Student: How can a small helical binder hold a site that mixes greasy side chains with exposed backbone and polar groups? The target is a PF13711 domain protein from Selenomonas, possibly just one domain of it.

Target: MVKSLPTWGELFGYRLFFWSNENDEPVHIHVCKGVPTPNATKIWIPPTGNPIVAHNHSGIPTKDLNRLLKGIAANKESIVYSWYQHFGRL

Starting minibinder, 87 residues: MNYSPRAFRLYVDAAQFQASLLESTLEEEMKDPKNRPKAKELKREVREIKRKLRKLRKKAGSPSKEDFRELERLNQELTEIMDRFDE

In silico complex, binder last:
């Protein structure tokens, strides 16, 4: 079964995308370089404050991860909007 | 602002992971004598943030509004350390 993969976009050569939200988790986004994998890095996007790395199982280098966190923060409104469009909660 | 206790716990756990990752990065930086003084200073700041995060983690069952604000402050402090590291 091929899973549909909603993609928000790209930052610094990384794809930013959403898996399913079967566990009703807080807003978050996954990050990968190239083809998405199950271990794609996960970043929480709290309602207030800065994004926080949930895990980095895919091993994105710390320097790139820092840039990604800043880029996600700068695009927070668009990313959160896309999340709620995909999962139907506004 | 209206985080659930579950979200609070997840965010504190993530902040702890992120702080540990930064600490490890700074430890690697200390191997270069040119980077050592700044990296040592930043590592001390990260370790203080980690101490405060451990205290917050104990409140995850019933976090107050003040606890959510403290988490936001600590997360902002981590971001500022990351910025200084990248300068």
């Amino acid at each position: 079964m091929v899973k549909s993969l909603p993609t928000w976009g790209e930052l610094f050569g990384y794809r930013l995308f959403f898996w399913s939200n079967e566990n009703d988790e807080p807003v978050h986004i996954h990050v990968c370089k190239g083809v998405p994998t199950p271990n794609a890095t996960k970043i929480w996007i709290p309602p207030t404050g800065n994004p926080i790395v949930a895990h980095n199982h895919s091993g994105i280098p710390t320097k790139d991860l820092n840039r990604l966190l800043k880029g996600i923060a700068a695009n927070k409104e668009s990313i959160v909007y896309s999340w709620y469009q995909h999962f139907g909660r506004l | 602002m209206n985080y659930s206790p579950r979200a609070f716990r997840l965010y504190v756990d993530a902040a702890q992971f992120q702080a540990s990752l930064l600490e490890s990065t700074l430890e690697e930086e200390m191997k270069d004598p040119k980077n050592r003084p700044k990296a040592k200073e930043l590592k001390r700041e990260v370790r203080e943030i980690k101490r405060k995060l451990r205290k917050l983690r104990k409140k995850a069952g019933s976090p107050s509004k003040e606890d959510f604000r403290e988490l936001e402050r600590l997360n902002q402090e981590l971001t500022e350390i990351m910025d200084r590291f990248d300068e």

Tutor: It has to cover the nonpolar surface while replacing the hydrogen bonds that polar groups lose when water leaves. The structures and binding effects we discuss are computed estimates, untested by experiment. We compare each candidate with the working design, the best so far.

Student: What do Y3M and M82A do to the starting design?

Tutor: They are expected to reduce affinity sharply. Tyr3, in the binder's opening loop, rests against target Pro47, and Met82, in helix 3, against target Asn66. Losing a ring and a long side chain may weaken both contacts, but the candidate has no reliable modeled placement.

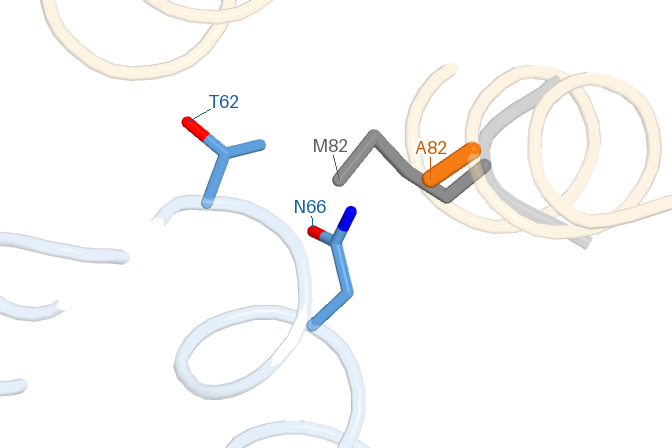
M82A near target Thr62 and Asn66, with the old side chain gray, the new one orange and target residues blue. Dashes in these pictures mark polar contacts in a single prediction; only those that persist from model to model count as bonds in the text.

Student: And Q18G with N75Y?

Tutor: That pair is predicted to be highly damaging, and its placement is also uncertain. Gln18, in helix 1, hydrogen-bonds to the backbone of target Val53, which a glycine has no side chain to reach. Tyrosine might also crowd the spot where Asn75, in helix 3, meets target Ile52.

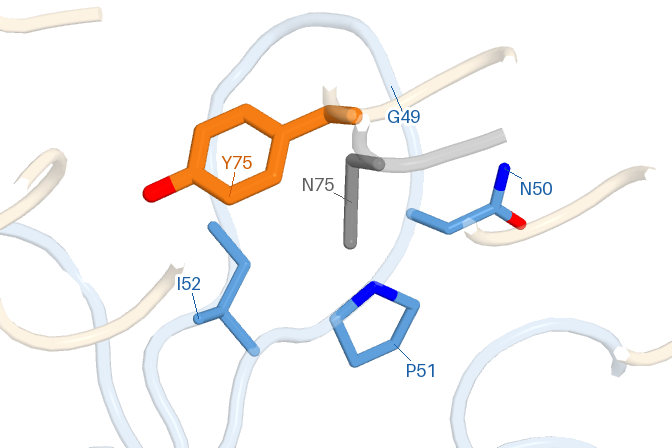
N75Y near target Gly49, Asn50, Pro51 and Ile52.

Student: What about R6H, Q18V and D86H?

Tutor: They underperform badly in silico, with no trustworthy binding geometry. Arg6, in helix 1, reaches the backbone of target Asn23 and Asp24, perhaps too far for histidine. Valine cannot supply Gln18's hydrogen bond. Asp86, in helix 3, only grazes the target at this stage.

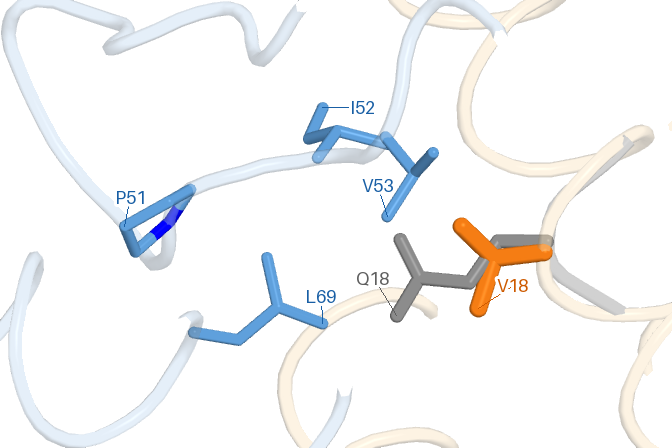
Q18V, laid onto the earlier design's pose, near target Pro51, Ile52, Val53 and Leu69.

Student: Suppose we combine L10A and T25I in helix 1.

Tutor: The prediction is strongly deleterious. Leu10 covers target Pro26 and Trp44, while Thr25 hydrogen-bonds to target Thr62. The substitutions remove nonpolar bulk and a hydroxyl, plausibly costing both interactions, though the new complex is too uncertain to inspect.

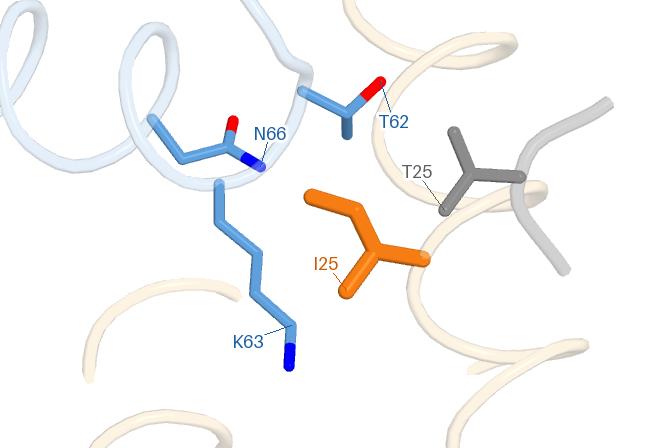
T25I near target Thr62, Lys63 and Asn66.

Student: How do M1S and F85Y fare?

Tutor: They are expected to enhance affinity, and both enter the working design. Ser1 gives up Met1's contact with target Thr48, while binder Asn2 settles against target Pro47. In helix 3, Phe85 only brushed target Asn66, but Tyr85 lies against target Lys63. A hydroxyl-bearing ring may suit that polar surface, although either substitution could explain the gain.

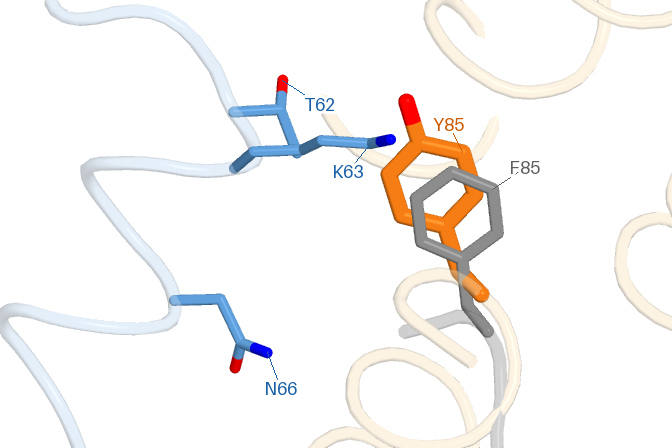
F85Y near target Thr62, Lys63 and Asn66.

Student: What follows from Y3M, Q18S and N75H?

Tutor: A large predicted loss of affinity. Met3 scarcely reaches target Pro47, and Ser18 loses the bond to target Val53. His75 still touches target Ile52 but drops the hydrogen bond that Asn75 makes in the working design to target Asn50's backbone. Binder Thr25 also leaves target Thr62, suggesting a wider loosening.

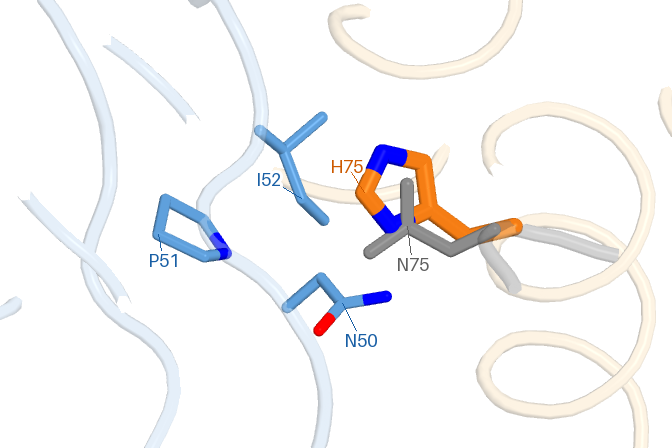
N75H near target Asn50, Pro51 and Ile52.

Student: And Q18R with I81V?

Tutor: These are predicted to be severely damaging, and no dependable placement emerges. Ile81, in helix 3, has no lasting target contact, so suspicion falls on position 18. Arginine can donate hydrogen bonds, but its length and charge may fit poorly beside target Val53.

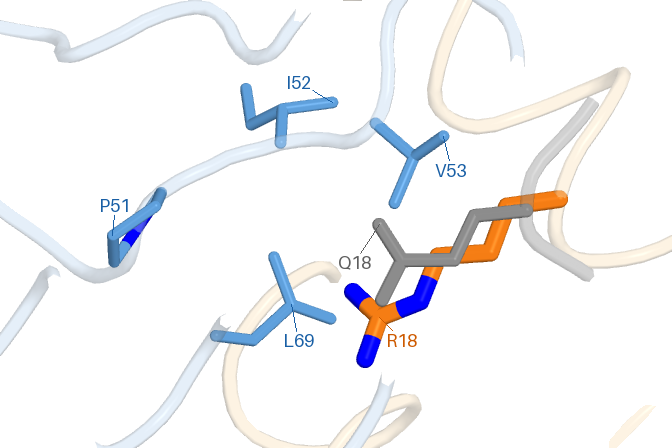
Q18R near target Pro51, Ile52, Val53 and Leu69.

Student: What happens with R6T and T25F?

Tutor: The candidate underperforms in silico. Thr6 loses arginine's bond to the backbone of target Asp24. Phe25 touches target Thr62 and Lys63 but cannot keep threonine's hydrogen bond, and binder Tyr85 loses that same lysine. The added ring apparently fails to repay these losses.

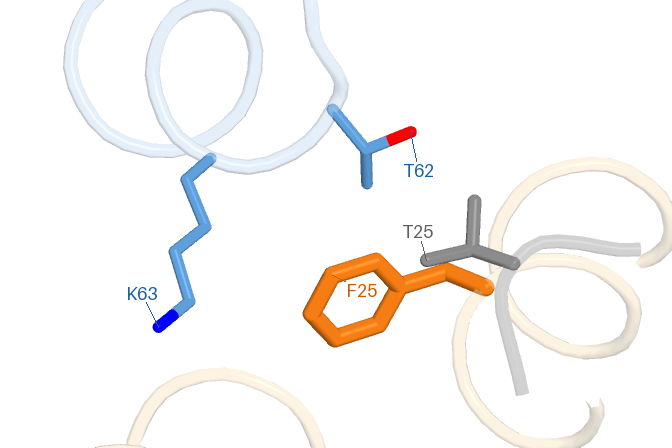
T25F near target Thr62 and Lys63.

Student: Take E72S and D83V, both in helix 3.

Tutor: Expected affinity falls steeply. Glu72 lies along target Thr48 and Gly49, which the shorter serine hardly reaches. Val83 cannot form Asp83's salt bridge with target Lys70. Binder Thr25 and Tyr85 lose their contacts too, so the effect seems to spread.

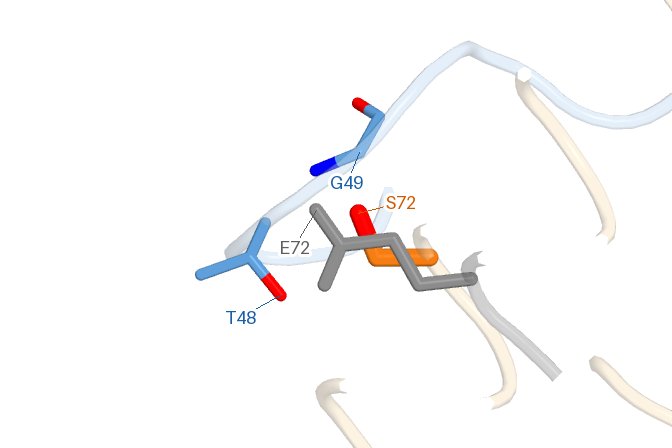
E72S near target Thr48 and Gly49.

Student: How about Q18M, T25I and E72Q?

Tutor: Together they are predicted to be strongly deleterious. Met18 and Ile25 still touch target Val53 and Thr62, respectively, but neither hydrogen-bonds there. Gln72 gains a bond to target Thr48, evidently without compensating. This suggests that contact alone is insufficient at position 18, position 25 or both.

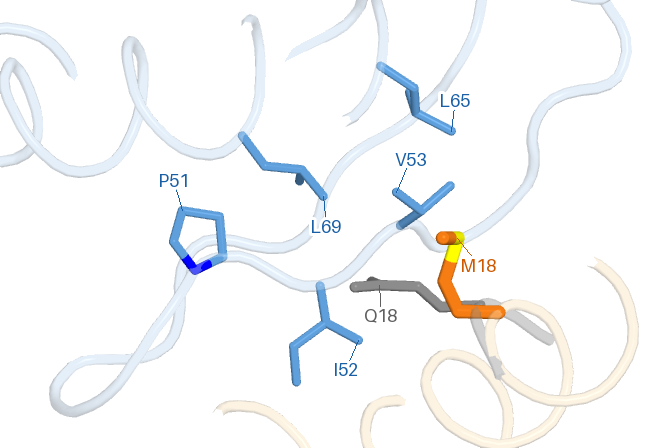
Q18M near target Pro51, Ile52, Val53, Leu65 and Leu69.

Student: What of A7E, A14R and T25H in helix 1?

Tutor: They underperform by a wide margin in silico, leaving the placement unresolved. Ala7 skims target Pro26, and Ala14 sits against target Ile52. Larger, charged residues may be hard to accommodate beside those nonpolar groups, and histidine may disturb Thr25's bond to target Thr62.

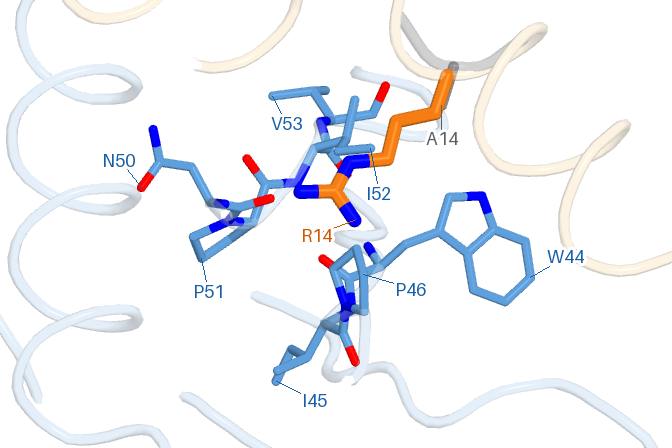
A14R, laid onto the earlier design's pose, near target Trp44, Pro46 and Ile52.

Student: And L10E, L21Q and D83T?

Tutor: The set is expected to reduce affinity greatly. Glu10 keeps target Trp44 but loses Pro26, putting a charge where leucine covered nonpolar surface. Gln21, in helix 1, loses leucine's light contacts around target Leu65. Thr83 touches target Lys70 without a salt bridge. Any of these could contribute.

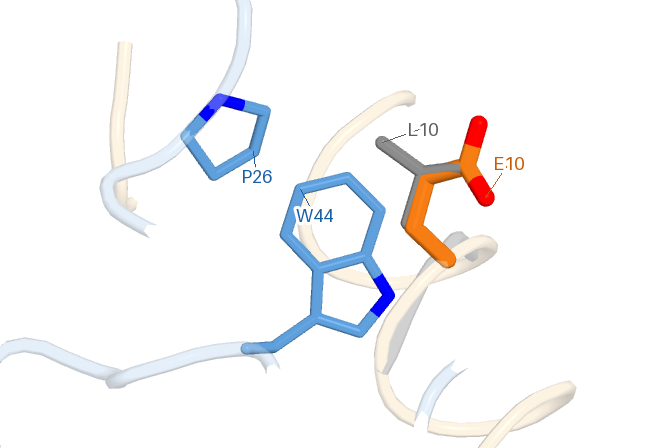
L10E near target Pro26 and Trp44.

Student: What do L21A and D83G give?

Tutor: A prediction of heavy damage. Neither new residue holds a steady contact, so the bridge to target Lys70 disappears, and binder Thr25 and Met82 leave target Thr62 and Asn66. Glycine may also destabilize helix 3.

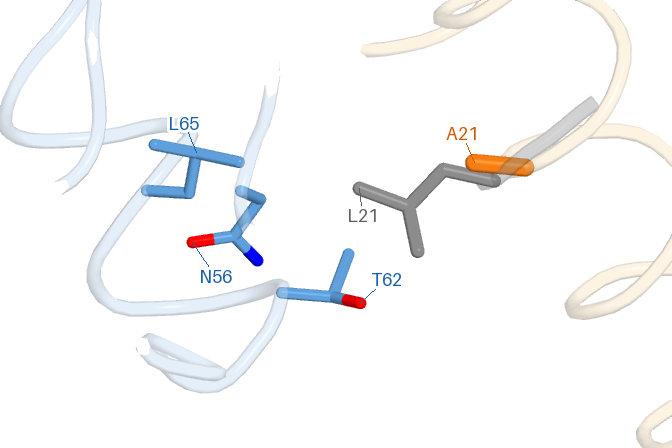
L21A near target Asn56, Thr62 and Leu65.

Student: Consider F17R, Q18Y and E72T.

Tutor: They are predicted to be deleterious. In helix 1, Arg17 trades phenylalanine's contacts with target Val53, His55 and Asn56 for a bond to target Ala54's backbone. Tyr18 spreads across target Val53, Leu65 and Leu69 but loses glutamine's hydrogen bond, while Thr72 retreats from target Thr48 and Gly49. The new contacts seem insufficient to replace the old.

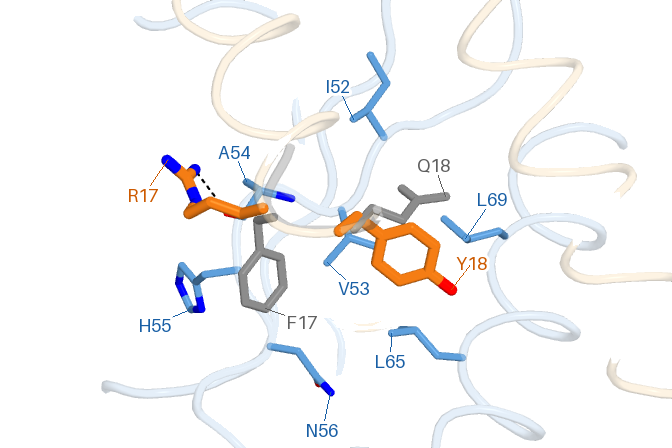
Q18Y and F17R near target Val53, Ala54, His55, Leu65 and Leu69.

Student: What about N2H, F17H and N75Q?

Tutor: This candidate outperforms the working design in silico and replaces it. His2 keeps the contact with target Pro47, and His17 retains only His55 among phenylalanine's target partners. The longer Gln75 stays against target Ile52 and shifts its backbone hydrogen bond from target Asn50 to Pro51. Binder Asp83 gains a bond to target Asn66. Better polar pairing is a plausible reason, but no substitution is isolated.

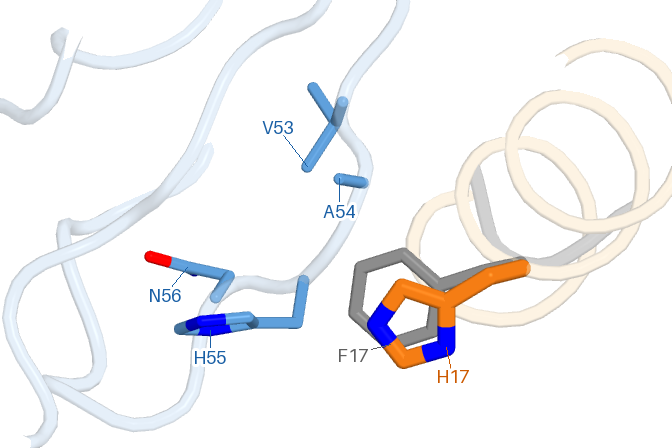
F17H near target Val53, Ala54, His55 and Asn56.

Student: How do A7V and L21I compare?

Tutor: They are predicted to be neutral, so the working design stays. Val7 meets target Pro26 more fully, and Ile21 does likewise with target Leu65. Both spots seem to accept modest nonpolar side chains, though the closer contacts bring no evident gain.

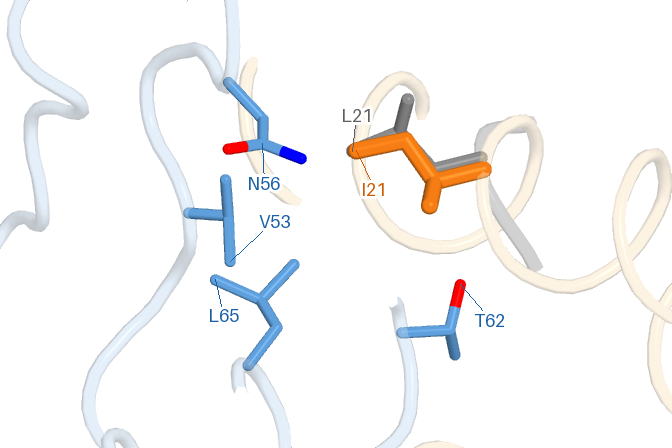
L21I near target Val53, Asn56, Thr62 and Leu65.

Student: And H17T, E29D and E41R?

Tutor: These are predicted to be tolerated, with no advantage to carry forward. Thr17 only skims target His55, while binder Leu21 gains contact with target Asn56. Positions 29 and 41, in helices 1 and 2, make no steady target contact before or after. A ring at position 17 therefore appears dispensable.

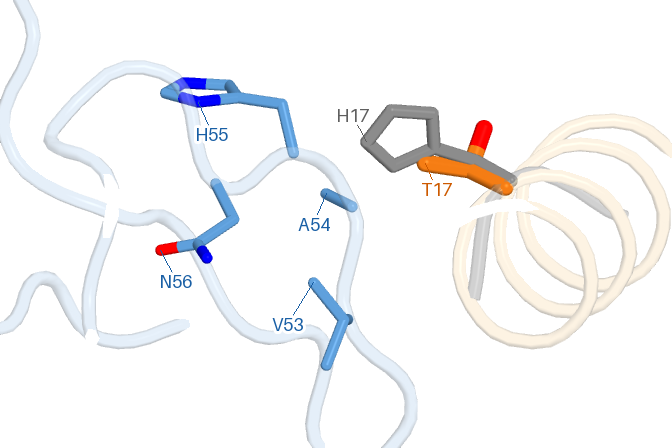
H17T near target Val53, Ala54, His55 and Asn56.

Student: What is the effect of Q18G with T25D?

Tutor: It is expected to reduce affinity drastically. Gly18 abandons target Val53, whereas Asp25 keeps a hydrogen bond to target Thr62 but loses threonine's close packing. That points toward position 18, though aspartate's charge could also cost something.

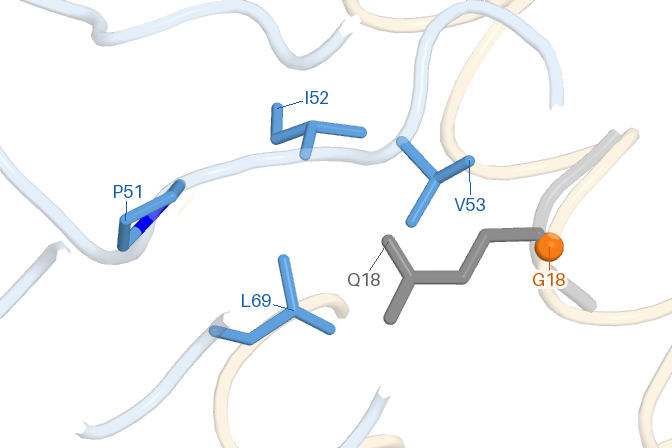
Q18G near target Pro51, Ile52, Val53 and Leu69.

Student: And A7K, Y11F and D86E?

Tutor: They underperform in silico. Lys7 leans on target Pro26. Phe11, in helix 1, keeps tyrosine's contacts with target Pro26, Trp44, Pro46 and Ile52. Glu86 preserves the bond Asp86 now makes to target Asn66 and also reaches target Lys63. The contacts do not explain the decline.

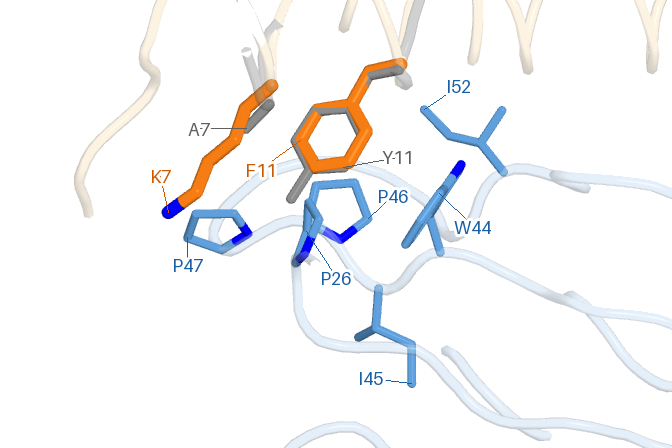
Y11F and A7K near target Pro26, Trp44, Pro46 and Ile52.

Student: Which design comes out best overall?

Tutor: The one carrying M1S, N2H, F17H, N75Q and F85Y. It far outperforms the starting design in silico, with a confidently modeled interface.

Final sequence: SHYSPRAFRLYVDAAQHQASLLESTLEEEMKDPKNRPKAKELKREVREIKRKLRKLRKKAGSPSKEDFRELERLQQELTEIMDRYDE

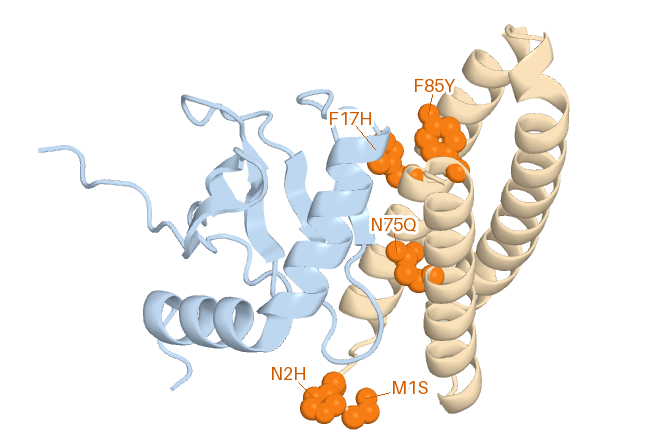
The whole final complex, with the target pale blue, the binder pale orange and side chains that differ from the start as orange spheres.

Student: So what does this target want from a binder?

Tutor: The predictions favor a nonpolar core with well-placed polar partners around it. Binder Leu10, Tyr11 and the small Ala14 cover the patch formed by target Pro26, Trp44, Pro46 and Ile52, while His2 and Tyr3 flank target Pro47. Binder Arg6, Gln18 and Gln75 supply side chains long enough to bond to exposed target backbone, and Glu72, Gln76 and Thr79 pair with the target loop at Thr48 and Asn50.

Along the target helix, the predictions favor Thr25's hydroxyl at target Thr62, Met82 against target Asn66 and Leu69, Asp83's negative charge at target Lys70, Tyr85's ring beside target Lys63 and Asp86's bond to target Asn66. Position 17 is more permissive, and positions 7 and 21 accept modest nonpolar residues.

They disfavor charges in the nonpolar patch, shortening side chains that reach the target, and giving up polar bonds for bulk. Every candidate replacing Gln18, Thr25 or Asp83 fares worse in the models. Each carries other substitutions too, so individual blame is uncertain, but those are the residues the predictions most consistently favor keeping.